Scientist: The target is a bacterial DUF3303 domain-containing protein, possibly just one domain of it, and the binder is a nanobody.

Target sequence: MGLVVAPVLKGMEEEWKNWILKMKGEKKKDWDELNKRYSLTRHDVWAVETPNGLMAVVLHEGPGAESFMHDVAVSDHPIDILMKENIEKCHGMDMNAPPSGPMPEKLI

Starting nanobody: QVQLQESGGGLVQAGGSLRLSCAVSGITVSTTSMYWYRQAPGKQRELVAIISKKGYLDYADSAKGRFTISRDNTKNTVYLQMDNLKPEDTAVYYCNAFVKGSNYWGQGTQVTVSS

Backbone model:
């Protein structure tokens, strides 16, 4: 299982939400195919308003969940490239760089 | 110094066409993801089109089938071809790049579509 918690950059909130809604709607087949390619049985995205801004909370489950962020980072698949573009732009992350902070600890 | 300069906007009748240009300096468009946004009066800025650094394209639903993003790597320029324009397309159009954690914007070019 993989849990990702990442702030959405100020000014990118609407763009981030619109990307997620696009995956829920017109790109649903691409989303489902992505999850199958990475053996994800669950790929959930929540938006959380906090005093410090909008936070994305993402849950990956399935045989591919623990390696997913690494595996997608090196992918040249068209939808994976567009997803990485959205992640980098809206979260200010470099998908090819080491993680900038500690991963969420699962307690139970 | 990343600089983006839009041009090609103007007044056009509904059903007409315009081609917007974004002249880019300080970065190379062939290895940088480039974006077109627009903002109509009283509305939030919205994404219109993407050309990724790998050359893949994506569009907002409102733009699909009518707008085409492209680039000319020898001129370091990005284009937005807009066909079958509608009054709802009236907005300031912005070119954008995201480089090393920062967003860069042009000053925008006004597109006005009369009915």
């Amino acid at each position: 299982m993989g849990l990702v918690v990442a702030p959405v950059l100020k000014g990118m909130e609407e763009e981030w939400k619109n990307w997620i809604l696009k995956m829920k709607g017109e790109k649903k087949k691409d989303w489902d195919e992505l999850n199958k390619r990475y053996s994800l049985t669950r790929h959930d995205v929540w938006a959380v308003e906090t005093p410090n801004g909008l936070m994305a909370v993402v849950l990956h489950e399935g045989p591919g969940a623990e390696s997913f962020m690494h595996d997608v980072a090196v992918s040249d698949h068209p939808i994976d490239i567009l997803m990485k573009e959205n992640i980098e732009k809206c979260h200010g992350m470099d998908m090819n760089a080491p993680p900038s902070g500690p991963m969420p600890e699962k307690l139970i | 110094q990343v600089q983006l300069q839009e041009s090609g906007g103007g007044l056009v009748q509904a059903g007409g066409s315009l081609r917007l240009s974004c002249a880019v300096s300080g970065i190379t468009v062939s290895t940088t993801s480039m974006y077109w946004y627009r903002q109509a009066p009283g509305k939030q800025r919205e994404l219109v089109a993407i050309i990724s650094k790998k050359g893949y394209l994506d569009y907002a639903d409102s733009a699909k089938g009518r707008f085409t993003i492209s680039r000319d790597n020898t001129k370091n320029t990005v284009y937005l071809q807009m066909d079958n324009l509608k009054p709802e397309d009236t907005a300031v159009y912005y070119c954008n790049a995201f480089v090393k954690g920062s967003n860069y914007w042009g000053q925008g070019t006004q597109v006005t579509v009369s009915s």

What is the site like?

Colleague: It spans helices and neighboring loops, mixing charged and hydrophobic side chains. All structures and outcomes here are computed predictions, with no assay behind them. Numbering is sequential along each chain, not by an antibody scheme. The starting nanobody, our running best for now, has no reliably predicted placement on the target.

Scientist: What happens with S33K and Y35F in CDR1, plus D58G in CDR2?

Colleague: That mutant ranks lower than the start. It adds a positive charge and removes a hydroxyl and a negative charge, but neither design docks convincingly, so contacts can't explain the result.

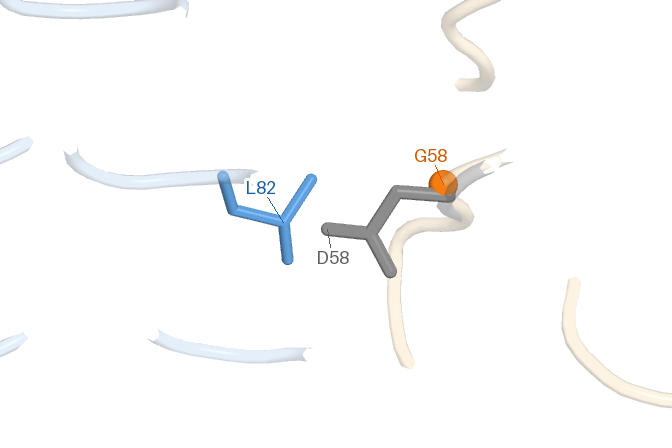
The D58G replacement near target Leu82, with the designs superimposed; close-ups show old side chains in gray, new ones in orange and target residues in blue. Only one of the repeated predictions is pictured each time, with dashes for its possible hydrogen bonds; the description keeps to bonds found in a majority of the models.

Scientist: And Y35L with N96W in CDR3?

Colleague: A predicted loss. Both replacements remove polar groups, and the binder's position remains too uncertain to say why it suffers.

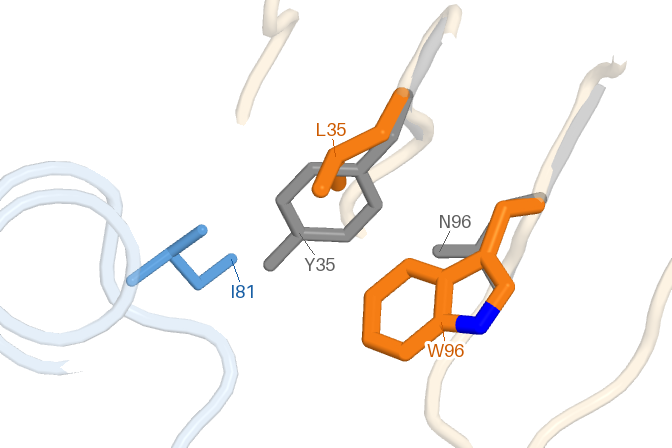
Y35L and N96W with target Ile81, the designs superimposed.

Scientist: How about S52K and Y56V in CDR2, with N103Y in CDR3?

Colleague: It ranks lower. Two side chains grow and one shrinks, again without a dependable pose to interpret.

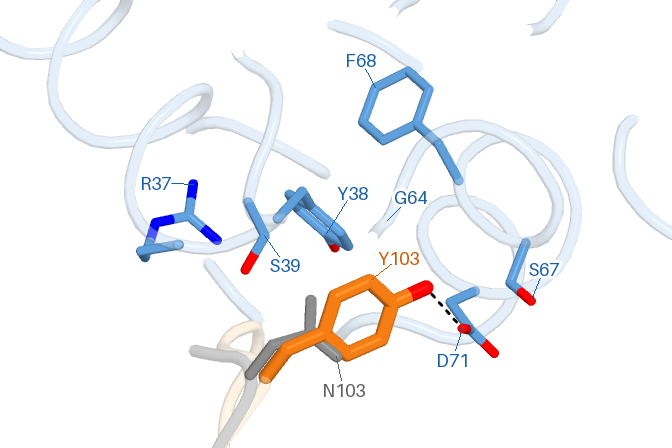
N103Y with target residues including Tyr38, Phe68 and Asp71, the designs superimposed.

Scientist: What about L57M in CDR2 and F98I in CDR3?

Colleague: This mutant is predicted to bind more weakly. Both positions stay hydrophobic, though 98 loses its ring. With no settled interface the cause is unclear, and the start remains the running best.

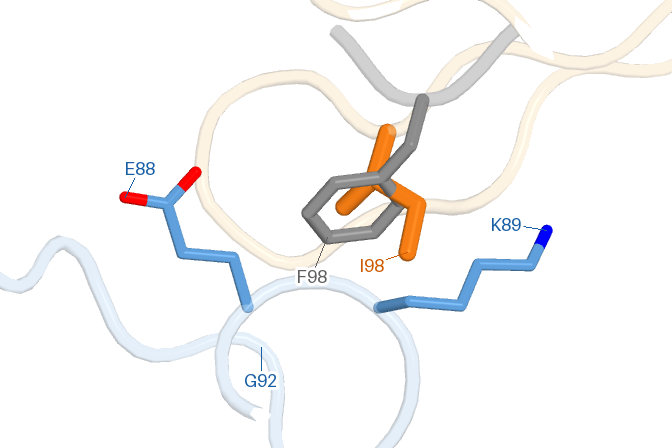
F98I with target Glu88, Lys89 and Gly92.

Scientist: What comes of K53S in CDR2, with G101L and S102E in CDR3?

Colleague: A large predicted gain, making this the running best. The binder now has a defined pose. Its Ser53 hydrogen-bonds to the target's helical Glu85, including through the backbone, while Leu101 rests against the target loop at Gly92, Met93 and Asp94. Glu102 makes no lasting contact. A small polar residue may let CDR2 approach the helix, and leucine offers a nonpolar surface that glycine lacks, but the three contributions can't be separated.

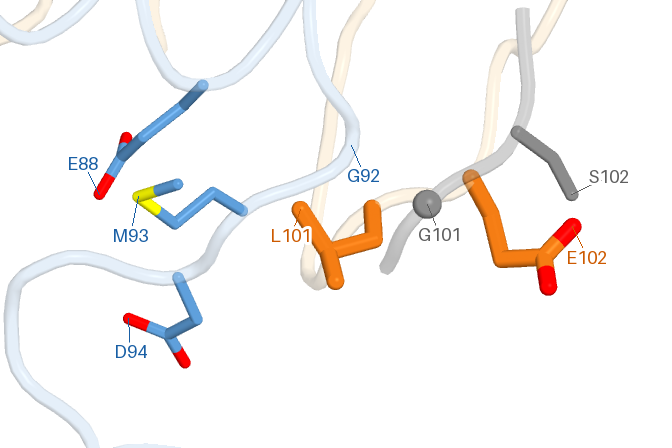
G101L and S102E with target Glu88, Gly92, Met93 and Asp94.

Scientist: From there, what do S33G, S52T and L101Y do?

Colleague: They rank far lower. Binder Ser33 hydrogen-bonds to target Glu85, whereas glycine only grazes it. Thr52 sits more closely against target Ile81, Leu82 and Glu85, and Tyr101 keeps the loop contacts while adding a hydrogen bond to Asp94. However, binder framework residue Tyr37 loses its hydrogen bond to target Lys89, and Leu47 leaves target Glu15. The local additions may come at the expense of the wider fit.

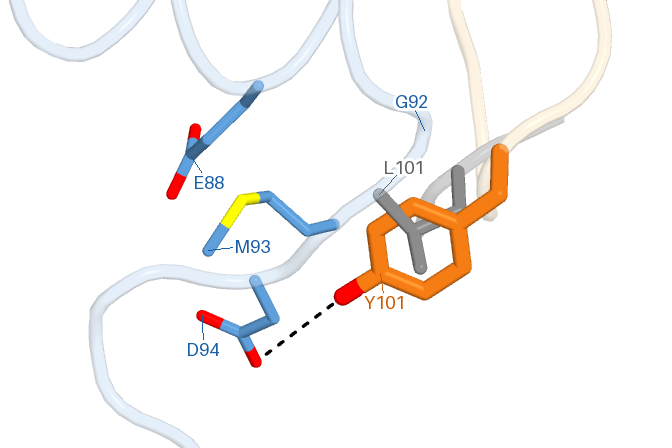
L101Y with target Glu88, Gly92, Met93 and Asp94.

Scientist: And Y35E together with S52H?

Colleague: A large predicted loss. In the running best, Tyr35 lies against target Lys89, and Ser52 just reaches Ile81, Leu82 and Glu85; the mutant has no dependable placement. Glutamate could in principle pair with the lysine, and histidine might crowd the helix, but neither is tested alone.

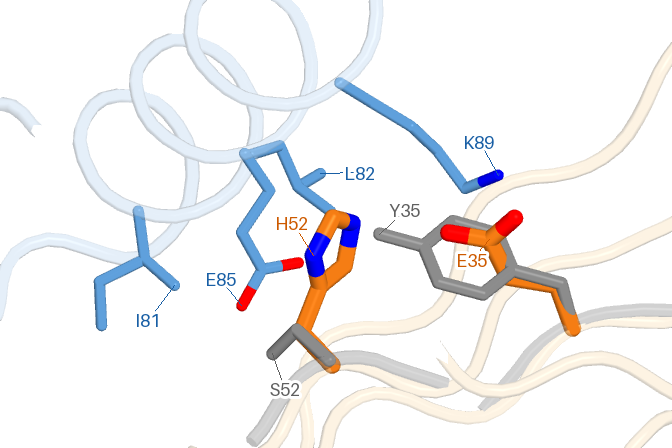
S52H and Y35E with target Ile81, Leu82, Glu85 and Lys89, the designs superimposed.

Scientist: What of S53K, Y56L and L101K?

Colleague: That mutant is predicted to bind much more weakly. Lys53 trades the hydrogen bonds to target Glu85 for a salt bridge with Glu88. Leu56 keeps tyrosine's contacts with target Pro78 and Ile81 and adds Leu82, but Lys101 touches only Gly92 of the loop. Binder Tyr37 and Leu47 again lose their partners, and binder Lys54 leaves Ile81. The new salt bridge apparently can't compensate.

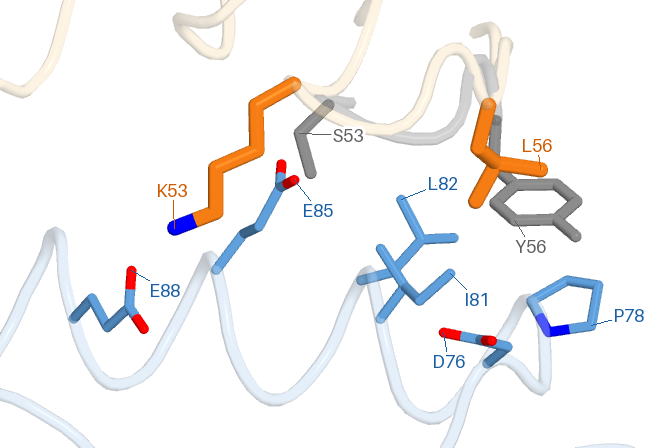
Y56L and S53K with target residues including Pro78, Ile81, Leu82, Glu85 and Glu88.

Scientist: How does S33R with N96S fare?

Colleague: It ranks higher and becomes the running best. Where Ser33 offers a hydrogen bond to target Glu85, arginine lies along both Glu85 and Glu88 and forms salt bridges with them. Ser96 gives up asparagine's hydrogen bond to target Lys89. A long, positive side chain suits that acidic helix face and plausibly drives the gain, although both replacements arrive together.

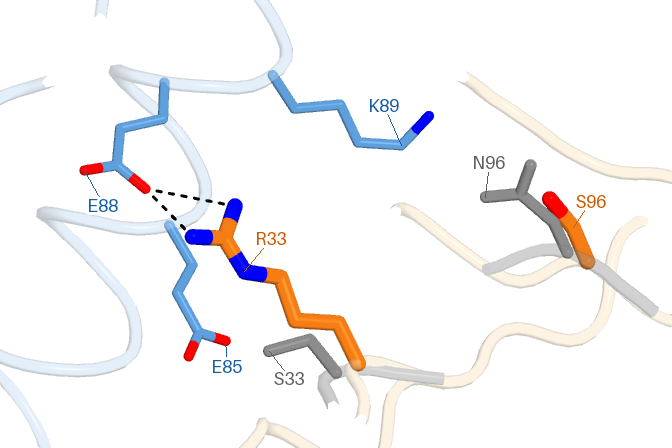
S33R and N96S with target Glu85, Glu88 and Lys89.

Scientist: What happens with D58R and F98S?

Colleague: The result is a large predicted loss, with no clear docking. Binder Asp58 forms salt bridges with target Lys22 and Lys27 and touches Leu82, though it also sits near the like-charged Glu26. Binder Phe98 leans on target Glu88 and Lys89. Arginine would face positive charges and serine would remove the ring's surface, so either could be responsible.

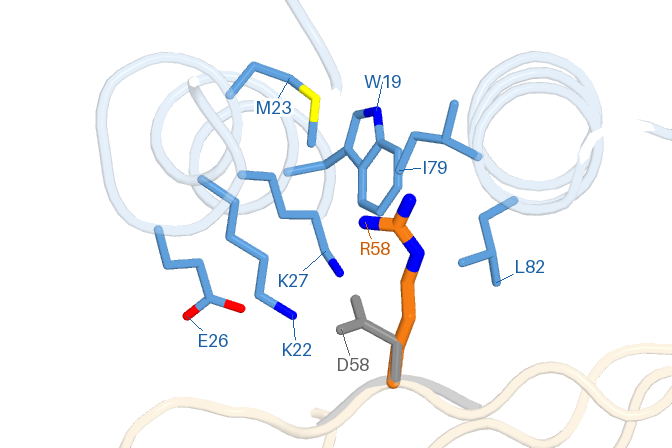
D58R with target residues including Lys22, Glu26, Lys27 and Leu82, the designs superimposed.

Scientist: And R33H alone?

Colleague: It ranks far lower. Arginine's salt bridges to target Glu85 and Glu88 give way to an uncertain pose. Histidine is shorter and mostly neutral, so it probably can't supply the same reach or charge. Serine supports a pose in an earlier design, so the ring's shape may matter too.

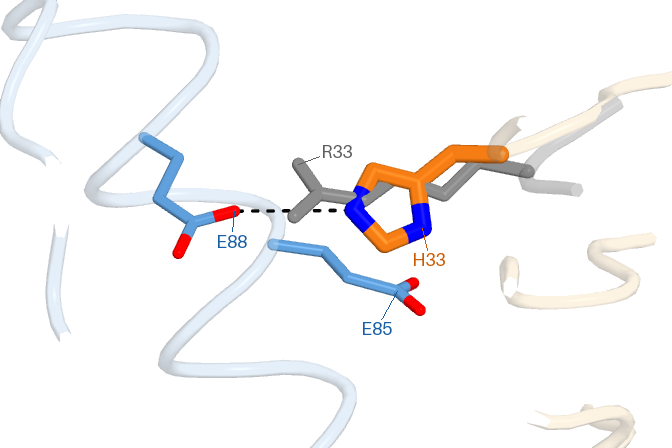
R33H with target Glu85 and Glu88.

Scientist: What does L101Y do by itself?

Colleague: It is predicted to bind much more weakly. Leucine here touches target Gly92 and Met93, and tyrosine keeps those while adding Glu88 and Asp94. The contacts don't explain the loss, but touching more of the target clearly doesn't guarantee a better prediction.

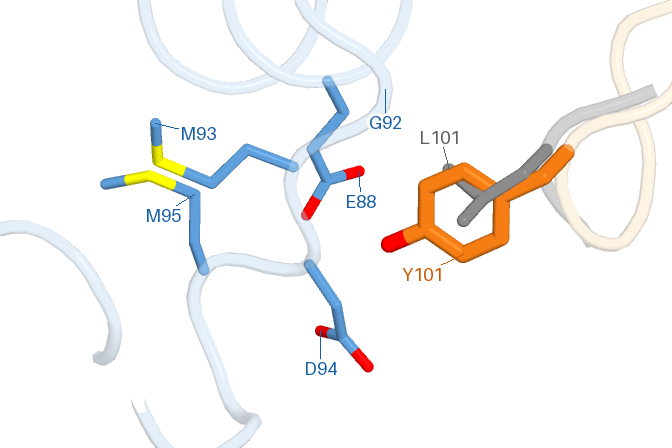
L101Y with target Glu88, Gly92, Met93, Asp94 and Met95.

Scientist: How about S53H, D58L and N103D?

Colleague: They rank much lower, and the placement becomes unreliable. Each alters a polar link to the target: Ser53 with Glu85, Asp58 with Lys22 and Lys27, and Asn103's hydrogen bond to Lys89. Leucine can't form salt bridges and histidine is bulkier than serine, but the blame can't be divided.

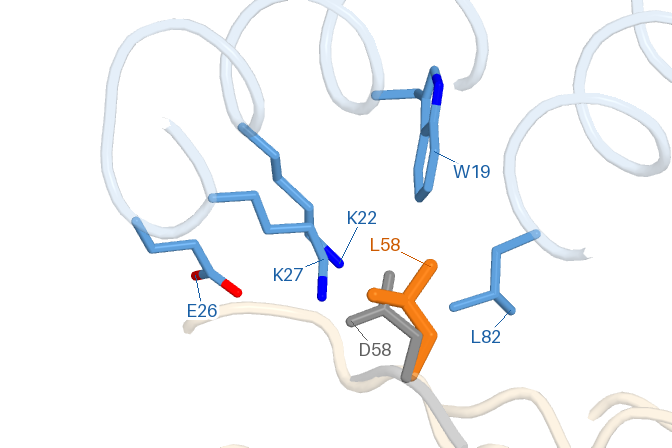
D58L with target Trp19, Lys22, Glu26, Lys27 and Leu82, the designs superimposed.

Scientist: What about Y59E, in CDR2?

Colleague: That brings a large predicted loss. Binder Tyr59 makes a backbone hydrogen bond with target Lys22, and the mutant has no trustworthy pose. Glutamate has the same backbone, so this contact alone doesn't explain it. Perhaps the ring helps hold that stretch of the nanobody in shape.

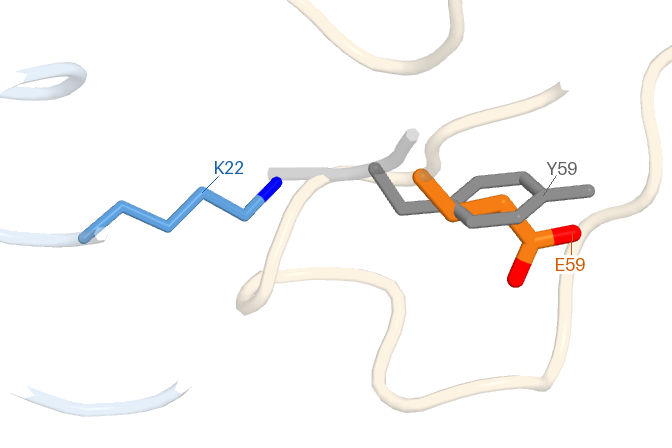
Y59E with target Lys22.

Scientist: And S52T on its own?

Colleague: It ranks lower. Serine only brushes target Ile81, Leu82 and Glu85, while threonine makes fuller contact with them. The extra methyl may crowd a close approach to the helix, though the contacts show no definite cause.

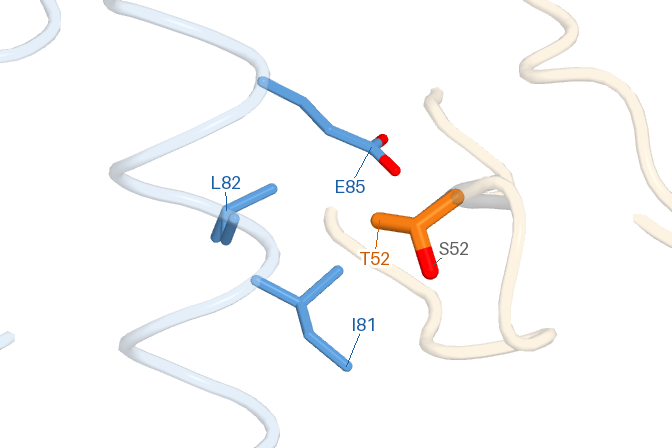
S52T with target Ile81, Leu82 and Glu85.

Scientist: What do Y35F and L101S give?

Colleague: Predicted binding is much weaker, and the model can't place the mutant with confidence. Tyr35, which lies against target Lys89, loses its hydroxyl, and position 101 loses the hydrophobic bulk that meets target Gly92 and Met93. Either might matter.

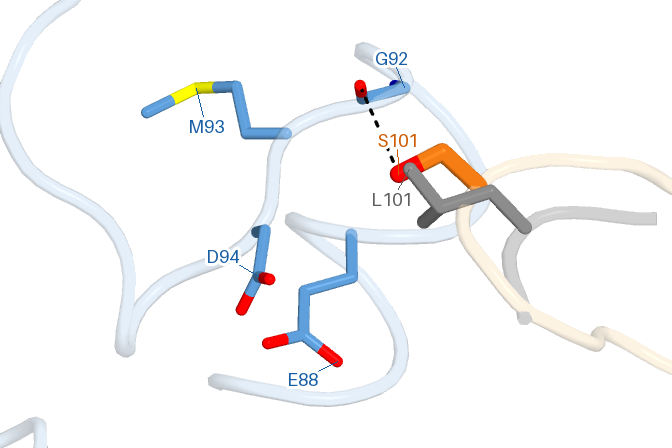
L101S with target Glu88, Gly92, Met93 and Asp94.

Scientist: What about Y35D?

Colleague: A predicted gain, and it is carried forward as the running best. Tyrosine only rests against target Lys89, whereas aspartate forms a salt bridge with it. Binder Arg33 loses its bridge to Glu88 but gains a hydrogen bond to Asn86 and contact with Lys89, and binder Leu101 now reaches Glu88. Charge pairing is the likely benefit. The earlier loss with glutamate here could reflect its extra length or the accompanying S52H.

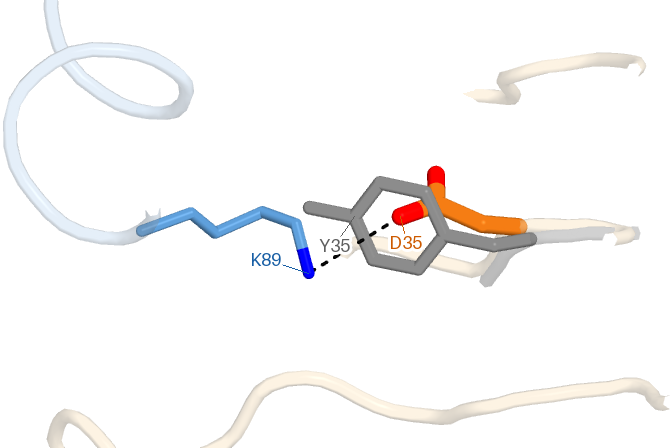
Y35D with target Lys89.

Scientist: And D58K?

Colleague: It ranks far lower, with no stable placement. Aspartate's salt bridges to target Lys22 and Lys27 are no longer possible, and lysine would presumably repel both. Nearby Glu26 seems unable to offset that. This single replacement agrees with the losses of the mutants carrying arginine or leucine here.

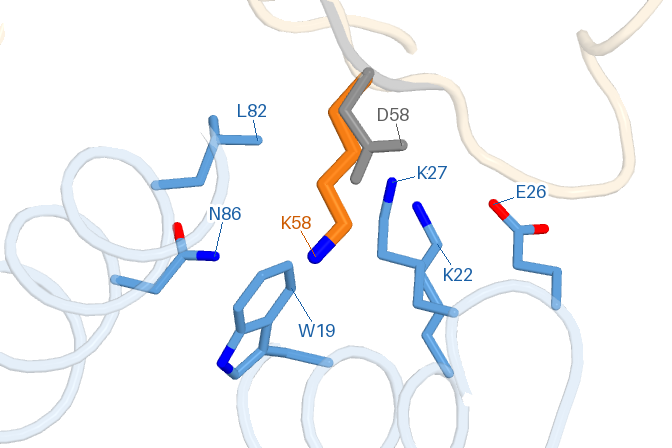
D58K with target residues including Lys22, Glu26, Lys27 and Leu82, the designs superimposed.

Scientist: What happens with R33K, plus I50L and Y56S in CDR2?

Colleague: Together they give a large predicted loss. Lys33 still touches target Glu85, but lacks arginine's salt bridge to it and hydrogen bond to Asn86, and it puts positive charge near Lys89. Leu50, like isoleucine, only skims Leu82 and Asn86. Ser56 meets Leu82 instead of Pro78 and Ile81. Binder Ser52 gains contact with Leu82 and Asp58 with Lys22, but Asn103 loses its hydrogen bond to Lys89. Arginine's branched tip and tyrosine's broad ring may both be missed.

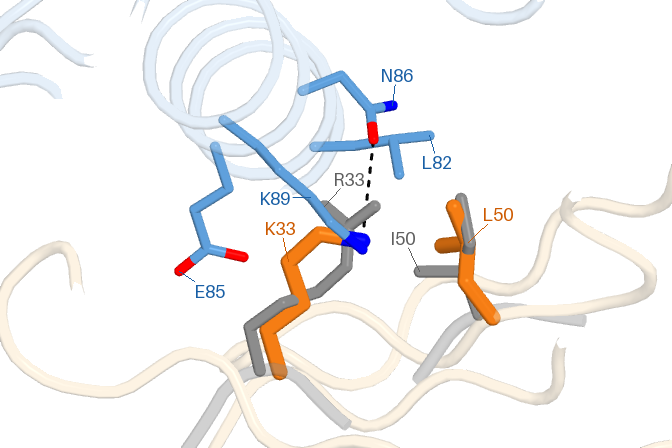
R33K and I50L with target Leu82, Glu85, Asn86 and Lys89.

Scientist: Which design is best overall?

Colleague: The one carrying S33R, Y35D, K53S, N96S, G101L and S102E. It ranks far higher than the start and has a confidently predicted interface.

Final sequence: QVQLQESGGGLVQAGGSLRLSCAVSGITVSTTRMDWYRQAPGKQRELVAIISSKGYLDYADSAKGRFTISRDNTKNTVYLQMDNLKPEDTAVYYCSAFVKLENYWGQGTQVTVSS

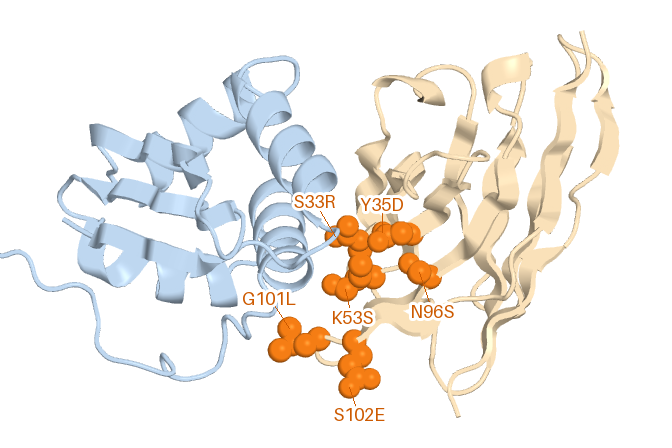
The whole final complex, with the target in pale blue, the binder in pale orange and side chains that differ from the start as orange spheres.

Scientist: So what does this target want from a binder?

Colleague: The predictions favor matched charges along the helix bearing Glu85 and Lys89. That means arginine at binder position 33 for Glu85 and Asn86, and aspartate at 35 for Lys89, with Ser53 and Asn103 supplying hydrogen bonds. The target's Lys22 and Lys27 call for a negative charge at binder position 58, with Tyr59 kept beside it.

Around these, the favored binder has Tyr56 against target Pro78 and Ile81, Phe98 against Glu88 and Lys89, and Leu101 against the Gly92 to Asp94 loop, though the evidence for 56 and 98 comes only from combined replacements. The framework takes part too: Tyr37 and Leu47 meet target Glu15, and Lys64 pairs with Glu26.

The single replacements argue against lysine at 58, histidine at 33, glutamate at 59, and extra bulk from threonine at 52 or tyrosine at 101. Well-matched charge and size do better in these predictions than simply adding contacts.